Researcher: The target is a winged helix DNA-binding protein from Selenomonas: MIMETLSTPNLSQKFIETLMLIHNNFYRQTKVPIPLNQFGVLMIVLTEEAVSITEISHILKISKQQMTTVIDKLVKNRLVQKQADINDRRRFVITLTPAGKQIIDDQNEIVRKRFTERIQHLTAAEKAKLGDAISNFNSLVEKMFAN

The starting binder is a nanobody: QVQLQESGGGLVQPGSSLRLSCAASGFTFSLYRMHWVRQAPGKGPEWVSIIGALTGRTNYATSVKGRFSISRDNPSKTLYLQMNSLRPEDSAVYYCARQDLGVRFDPDNLSGLDYRGQGTQVTVSS

The two are predicted to dock like this:
Amino acid sequence: MIMETLSTPNLSQKFIETLMLIHNNFYRQTKVPIPLNQFGVLMIVLTEEAVSITEISHILKISKQQMTTVIDKLVKNRLVQKQADINDRRRFVITLTPAGKQIIDDQNEIVRKRFTERIQHLTAAEKAKLGDAISNFNSLVEKMFAN
Amino acid sequence: QVQLQESGGGLVQPGSSLRLSCAASGFTFSLYRMHWVRQAPGKGPEWVSIIGALTGRTNYATSVKGRFSISRDNPSKTLYLQMNSLRPEDSAVYYCARQDLGVRFDPDNLSGLDYRGQGTQVTVSS
């Protein structure tokens, strides 16, 4: 048996297919009640607890002008709030409101329930293989984006 | 299973430096805010420092600001604490700790930290 040759174009295509599988099976049947760009901002604020507009725009590779527009919509809808940084009054940070956190929690619960339901189709050995595959994938992606 | 393993402590003289390490496993390290906490004998735990997950932004307790530096290396899943100009009052067991994802951290009671390691002893004596 000859091992399949993994070139960069071949590997990139498999990655695209992985994204399609995840989207079609976990996200297509659910509907986030806000635009996806706004949801992405909520996830960053959740992860960092408090984060400046400059930091979010850097992470998402979006201009400060565009990010300010997104943040203003989120504030208007009471999903985030602007606060002066306790440690630097010249700096403003974005934090989640309870309503903003609820949107994230609801979406995450939908994904968890579907995963739990579908993993029942796997044997114990296959579950272990899936766990290893996910852990290895996460570690390598972390390495790919390390500076 | 989540594991955090501290190392690098020791007995040193005042003014010395030490570098603590914390090896993480069993979770996606780069997605979590990470902390150092310390506990001196007969005292409650004291928050020392934090480093952000996505931003890499750091912060320090007033008692160590300017002397200690927190850093992380996500590919090796390792957290560090560089301790310079050590004082006898820095003597403690040092723990690395993970902040639960999406849970608010309170430095006064250390709520929001879901896992810590076994600790590494730092003793600064004249």

Where do they meet?

Modeller: Numbering sequentially along each chain, the site centres on target Thr47, Glu48 and Glu49, where a helix runs into a loop. Binder Arg33 in CDR1 forms a salt bridge with Glu49, CDR2 hydrogen-bonds to Glu48, and CDR3 also reaches Glu49. Binder Thr28 and Ser30 meet a second patch around target Glu142. All structures and binding effects here are computed, not measured.

Researcher: Rate threonine 28 to leucine, glycine 52 to glutamine and threonine 55 to glycine as a combined change to the binder.

Modeller: Very harmful, the prediction says. Thr28 loses the hydroxyl that bonds to target Asn138, and Thr55 the side chain that bonds to target Glu48. The variant cannot be placed reliably, so blaming those losses is only an inference.

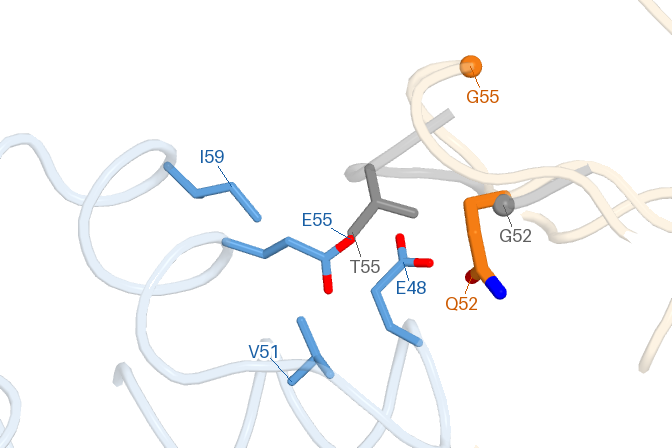
Threonine 55 to glycine and glycine 52 to glutamine, overlaid on the earlier pose near target Glu48 and Glu55, with old side chains gray, new ones orange and target residues blue. Only one of the repeated predictions is pictured each time, with dashes for its possible hydrogen bonds; some don't hold up in repeat predictions, and the text doesn't count them.

Researcher: With threonine 28 to asparagine, alanine 53 to valine and arginine 104 to lysine, does it hold on more tightly?

Modeller: Seemingly not; its predicted grip loosens. The original residues touch target Asn138, Glu48 and Glu49 respectively. No dependable arrangement emerges for their replacements, so the cause stays open.

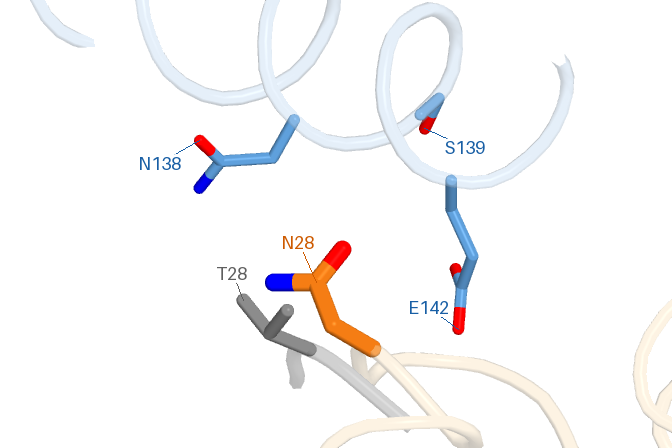
Threonine 28 to asparagine, beside target Asn138 and Glu142.

Researcher: Up, down, or flat: binding after leucine 101 to proline?

Modeller: Up, as predicted binding goes, making this the running best. In CDR3, Leu101 grazes target Thr47, while proline grazes Leu46 too. Binder Gln99 loses its hydrogen bond to target Glu49. These contacts hardly explain the gain, though proline's ring may steady the loop.

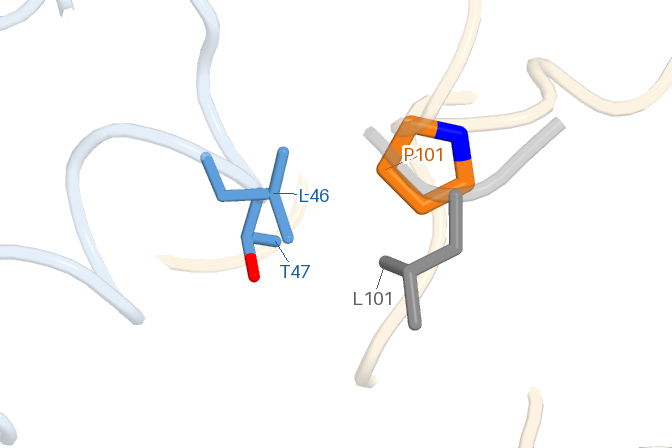
Leucine 101 to proline, beside target Leu46 and Thr47.

Researcher: On that background, rate leucine 54 to isoleucine with arginine 104 to asparagine.

Modeller: Most likely very harmful to modelled binding. In CDR2, Ile54 keeps leucine's contacts with target Thr47, Glu48 and Ile59 but misses Ile44. The short Asn104 only brushes target Glu49, which arginine rests against. Either mutation could be responsible.

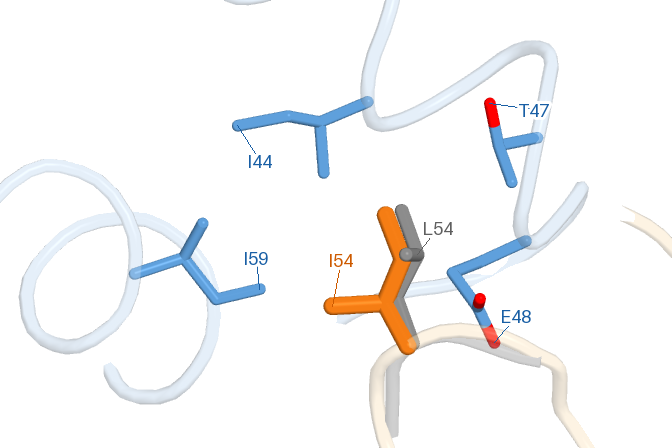
Leucine 54 to isoleucine, among target Ile44, Thr47, Glu48 and Ile59.

Researcher: Does arginine 104 to asparagine alone tighten the hold?

Modeller: Seemingly not; the computed grip loosens sharply, and the binder finds no trustworthy position. This mutation is therefore damaging by itself. A long, positive side chain probably suits the acidic target Glu49 better than a short, neutral amide.

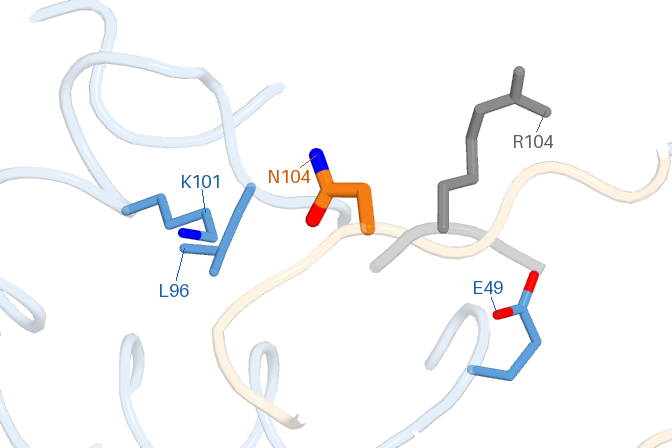
Arginine 104 to asparagine, near target Glu49, Leu96 and Lys101.

Researcher: Up, down, or flat after threonine 28 to isoleucine, leucine 31 to valine and arginine 104 to histidine?

Modeller: Down, in the prediction. Position 28 shifts its packing from target Glu142 to Asn138, and position 31 still skims target Thr47. Binder His104 and Gln99 gain hydrogen bonds to target Glu49, but binder Thr55 loses its backbone bond to Glu48 and binder Lys77 its bond to Ser139. Those losses may outweigh the gains.

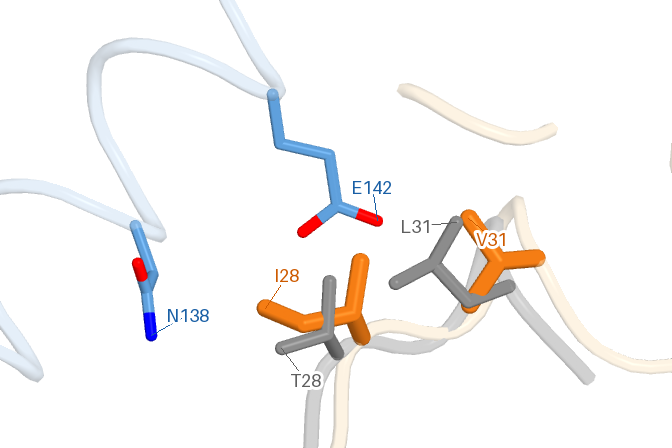
Threonine 28 to isoleucine and leucine 31 to valine, with target Asn138 and Glu142.

Researcher: Rate glycine 52 to asparagine, alanine 53 to lysine and phenylalanine 105 to asparagine.

Modeller: Expected to be very harmful. Ala53 and Phe105 bond through their backbones to target Glu48 and Glu49, with Gly52 just grazing Glu48. New side chains might disturb that close approach, but the variant's placement is too uncertain to tell.

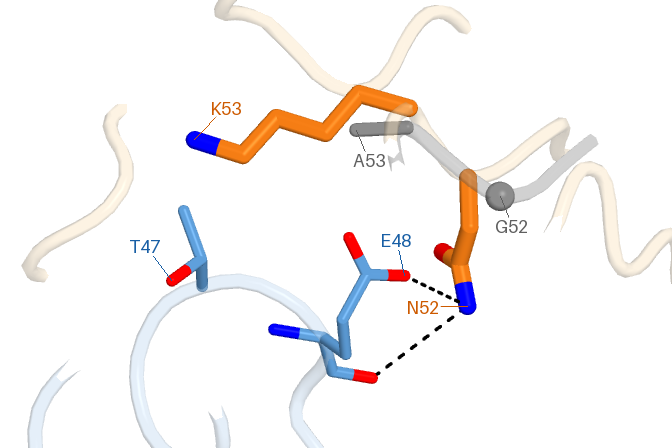
Alanine 53 to lysine and glycine 52 to asparagine, near target Thr47 and Glu48.

Researcher: Does the alanine 53 to arginine variant hold more tightly?

Modeller: Seemingly not; its modelled grip loosens. Arginine lies against target Thr47 and hydrogen-bonds to it, but the backbone bond to target Glu48 disappears. A small residue here probably lets CDR2 sit close enough to make that bond.

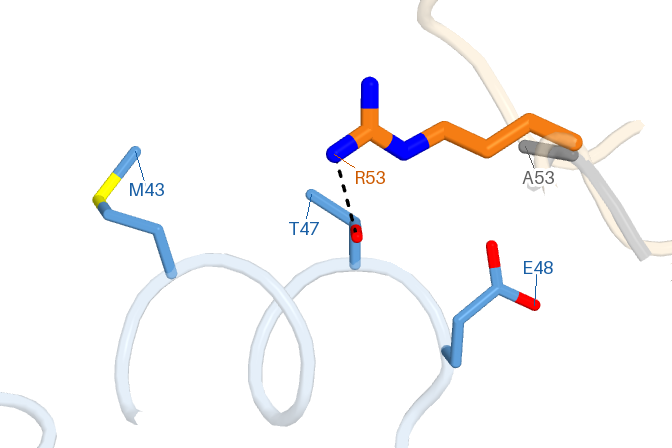
Alanine 53 to arginine, near target Met43, Thr47 and Glu48.

Researcher: Which way does binding go after arginine 33 to histidine and arginine 57 to valine?

Modeller: Far down, by prediction. The arginines form salt bridges with target Glu49 and Glu55 respectively, and both bond to the target's backbone. The new contacts are uncertain, but removing positive charge opposite this acidic stretch is a plausible cause.

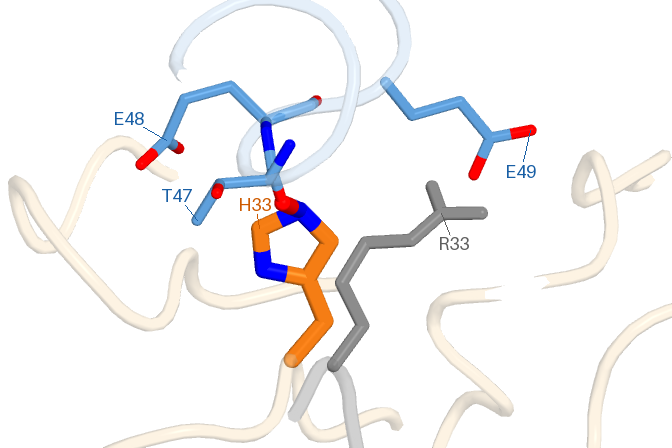
Arginine 33 to histidine, beside target Thr47, Glu48 and Glu49.

Researcher: Rate glycine 52 to lysine, leucine 54 to isoleucine and proline 107 to arginine.

Modeller: Predicted to be beneficial, and all three enter the running best. Where glycine scarcely meets target Glu48, Lys52 lies along it and bonds to the backbone of target Glu48 and Ala50; its amine suits exposed carbonyls. Binder Arg57 gives up its Ala50 bond and leans on target Arg91, while binder Asn59 engages target Asn87. Ile54 loses target Ile44, and position 107 makes no lasting contact either way. Lysine looks the likeliest contributor, though this trial does not isolate it.

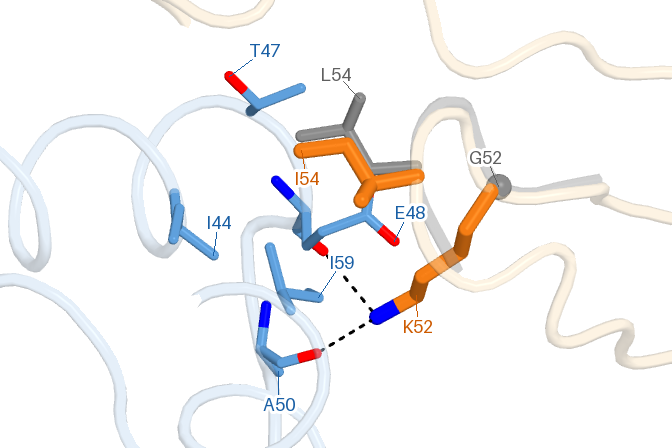
Leucine 54 to isoleucine and glycine 52 to lysine, with target Ile44, Glu48 and Ala50.

Researcher: Do aspartate 108 to glycine and aspartate 114 to alanine tighten the hold?

Modeller: Seemingly not; the expected grip loosens. Neither CDR3 position touches the target steadily, before or after. Binder Ile54 gains contact with target Ile44, and binder Gln99 with target Glu49, so the contacts leave the decline unexplained.

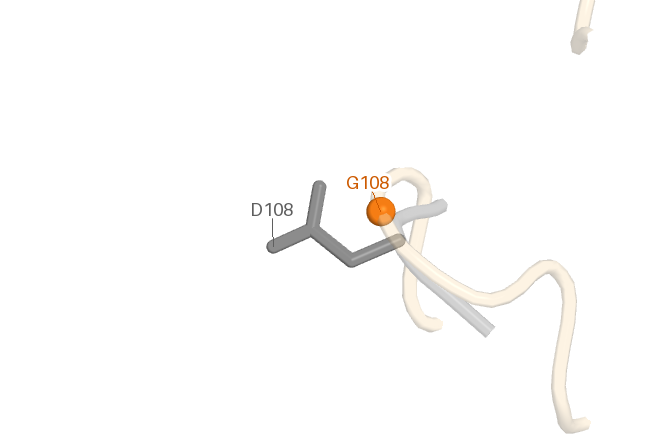
Aspartate 108 to glycine, with no target residue close enough to draw.

Researcher: Up, down, or flat after isoleucine 54 to leucine and aspartate 108 to glycine?

Modeller: Up, as computed, and both carry forward. Leu54 regains target Ile44 while keeping its other contacts, and position 108 still has no steady partner. Leucine's shape may fit better against target Ile44 and Ile59, but the two mutations cannot be separated.

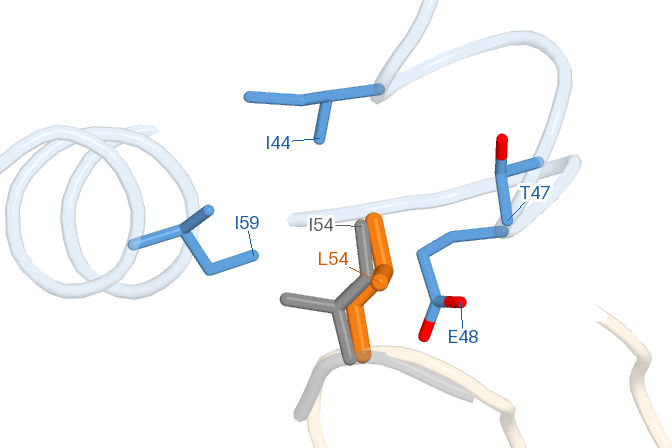
Isoleucine 54 to leucine, among target Ile44, Thr47, Glu48 and Ile59.

Researcher: Rate arginine 33 to threonine with proline 101 to tyrosine.

Modeller: Harmful, most likely, on the predictions. Tyr101 trades proline's packing against target Leu46 for contact with Met43 and a bond to Thr47. Thr33 loses arginine's salt bridge to target Glu49. Binder Lys52 takes up that bridge but drops its bond to target Ala50, which suggests incomplete compensation.

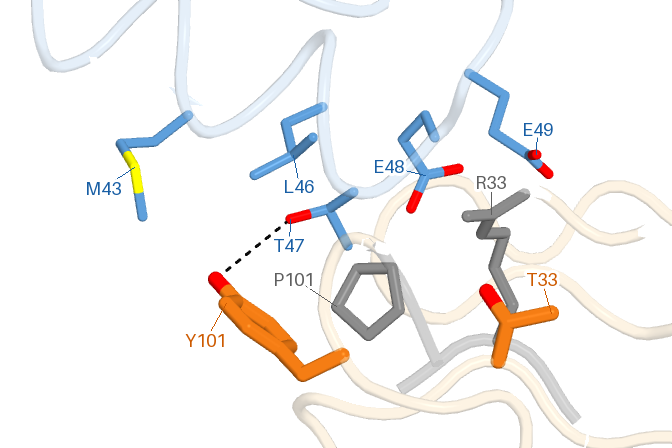
Arginine 33 to threonine and proline 101 to tyrosine, with target Met43, Leu46, Thr47 and Glu49.

Researcher: Does the leucine 31 to methionine variant hold more tightly?

Modeller: Seemingly not; its predicted grip stays similar, and leucine stays. Both hydrophobic side chains only skim target Thr47, so the interface changes little.

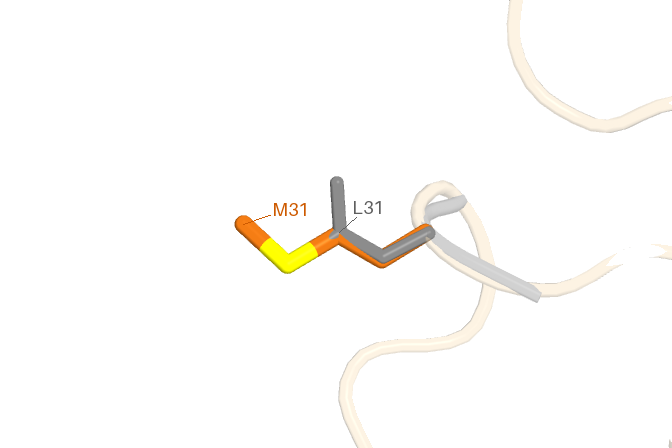
Leucine 31 to methionine, with no target residue near enough to show.

Researcher: Up, down, or flat after lysine 52 to glycine and leucine 54 to isoleucine?

Modeller: Far down, as modelled. This time Ile54 keeps all of leucine's contacts, including target Ile44. Glycine loses lysine's bonds to the backbone of target Glu48 and Ala50, and packing against target Asn87 and Arg91 goes too. Binder Arg33 and Arg57 take over those backbone bonds, apparently without making up the difference.

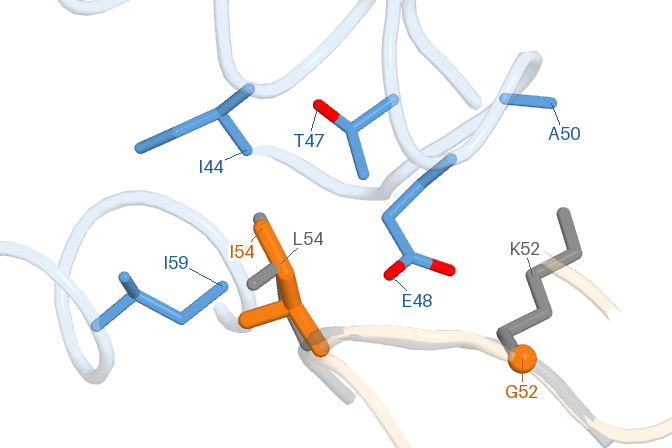
Leucine 54 to isoleucine and lysine 52 to glycine, with target Ile44, Glu48 and Ala50.

Researcher: Rate leucine 31 to phenylalanine with lysine 52 to glycine.

Modeller: Very harmful to computed binding. Phe31, like leucine, hardly reaches target Thr47, while lysine's bonds vanish and its neighbours rearrange as before. Two large drops sharing one mutation point to Lys52, although neither tests it alone.

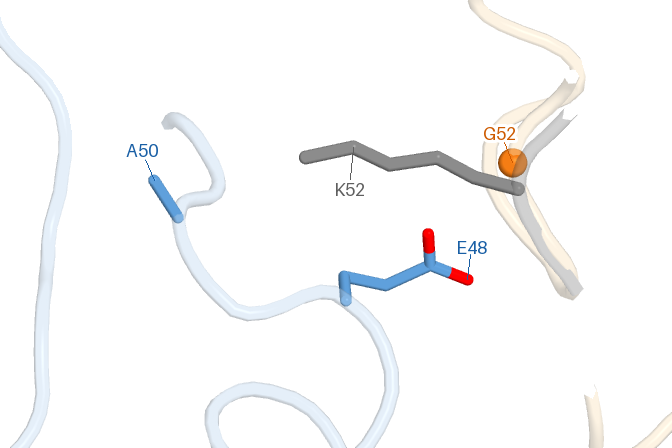
Lysine 52 to glycine, beside target Glu48 and Ala50.

Researcher: Does arginine 57 to tryptophan give a tighter hold?

Modeller: Seemingly not; the predicted grip loosens greatly. Tryptophan rests on target Asn87, where binder Asn59 loses its packing, and it cannot form arginine's salt bridge with target Glu55. That bridge and the packing against target Arg91 probably outweigh any repulsion between the two arginines.

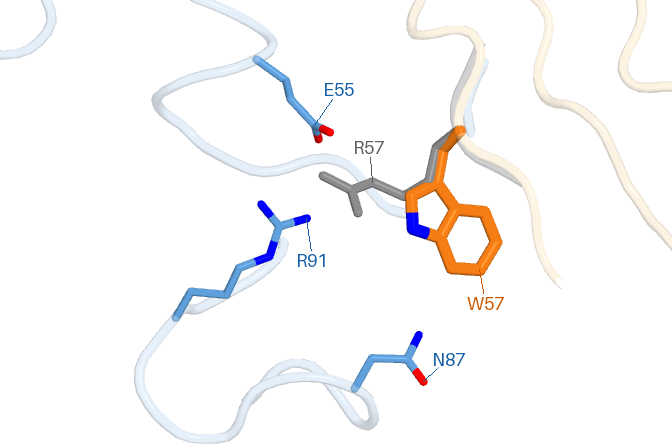
Arginine 57 to tryptophan, among target Glu55, Asn87 and Arg91.

Researcher: Up, down, or flat after threonine 28 to tryptophan, arginine 33 to lysine and leucine 54 to tyrosine?

Modeller: Far down, the prediction says. Lys33 and Tyr54 preserve their predecessors' contacts. Trp28 lies against target Val141 and Glu142 without threonine's bond to Asn138. Binder Ser30 loses a bond and packing at Glu142, and binder Asn59 its bond to target Asn87. Bulk at position 28 may disrupt the second patch, though the other mutations could contribute.

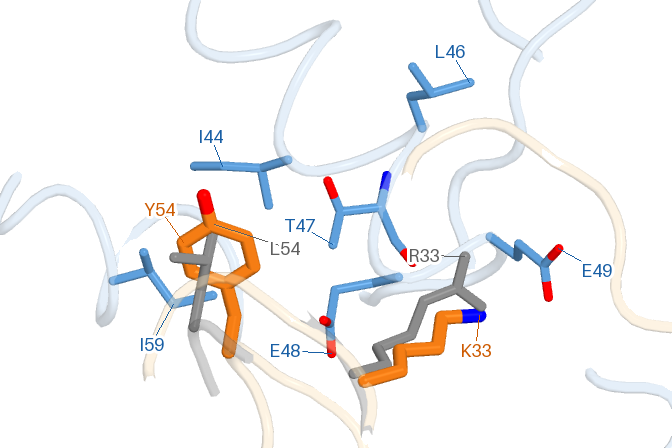
Leucine 54 to tyrosine and arginine 33 to lysine, with target Ile44, Glu48, Glu49 and Ile59.

Researcher: Which design is best overall?

Modeller: The one carrying glycine 52 to lysine, leucine 101 to proline, proline 107 to arginine and aspartate 108 to glycine. It is predicted to bind far better than the start, with a confidently modelled interface: QVQLQESGGGLVQPGSSLRLSCAASGFTFSLYRMHWVRQAPGKGPEWVSIIKALTGRTNYATSVKGRFSISRDNPSKTLYLQMNSLRPEDSAVYYCARQDPGVRFDRGNLSGLDYRGQGTQVTVSS

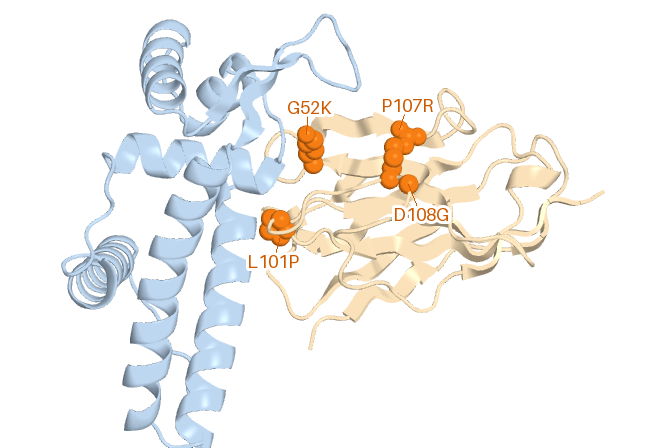
The final complex, with the target pale blue, the binder pale orange and side chains that differ from the start as orange spheres.

Researcher: What does this target want from a binder?

Modeller: The predictions favor long, positive side chains around target Glu48, Glu49 and Glu55: binder Arg33 and Arg57 for salt bridges, Lys52 for bonds to the target's backbone, and Arg104, although it has no clear contact in the final complex. They also favor a small Ala53, hydrophobic Leu54 against target Ile44 and Ile59, and Pro101 against target Leu46. Small hydroxyl residues supply further hydrogen bonds, from binder Thr55 to Glu48, Thr28 to Asn138 and Ser30 to Glu142. The value of binder Arg107 and Gly108 remains unclear.

They disfavor removing the interface's positive charges, enlarging binder position 53 and, less certainly, replacing Thr28. New contacts tend not to help predicted binding when they displace the existing bonds around this acidic stretch.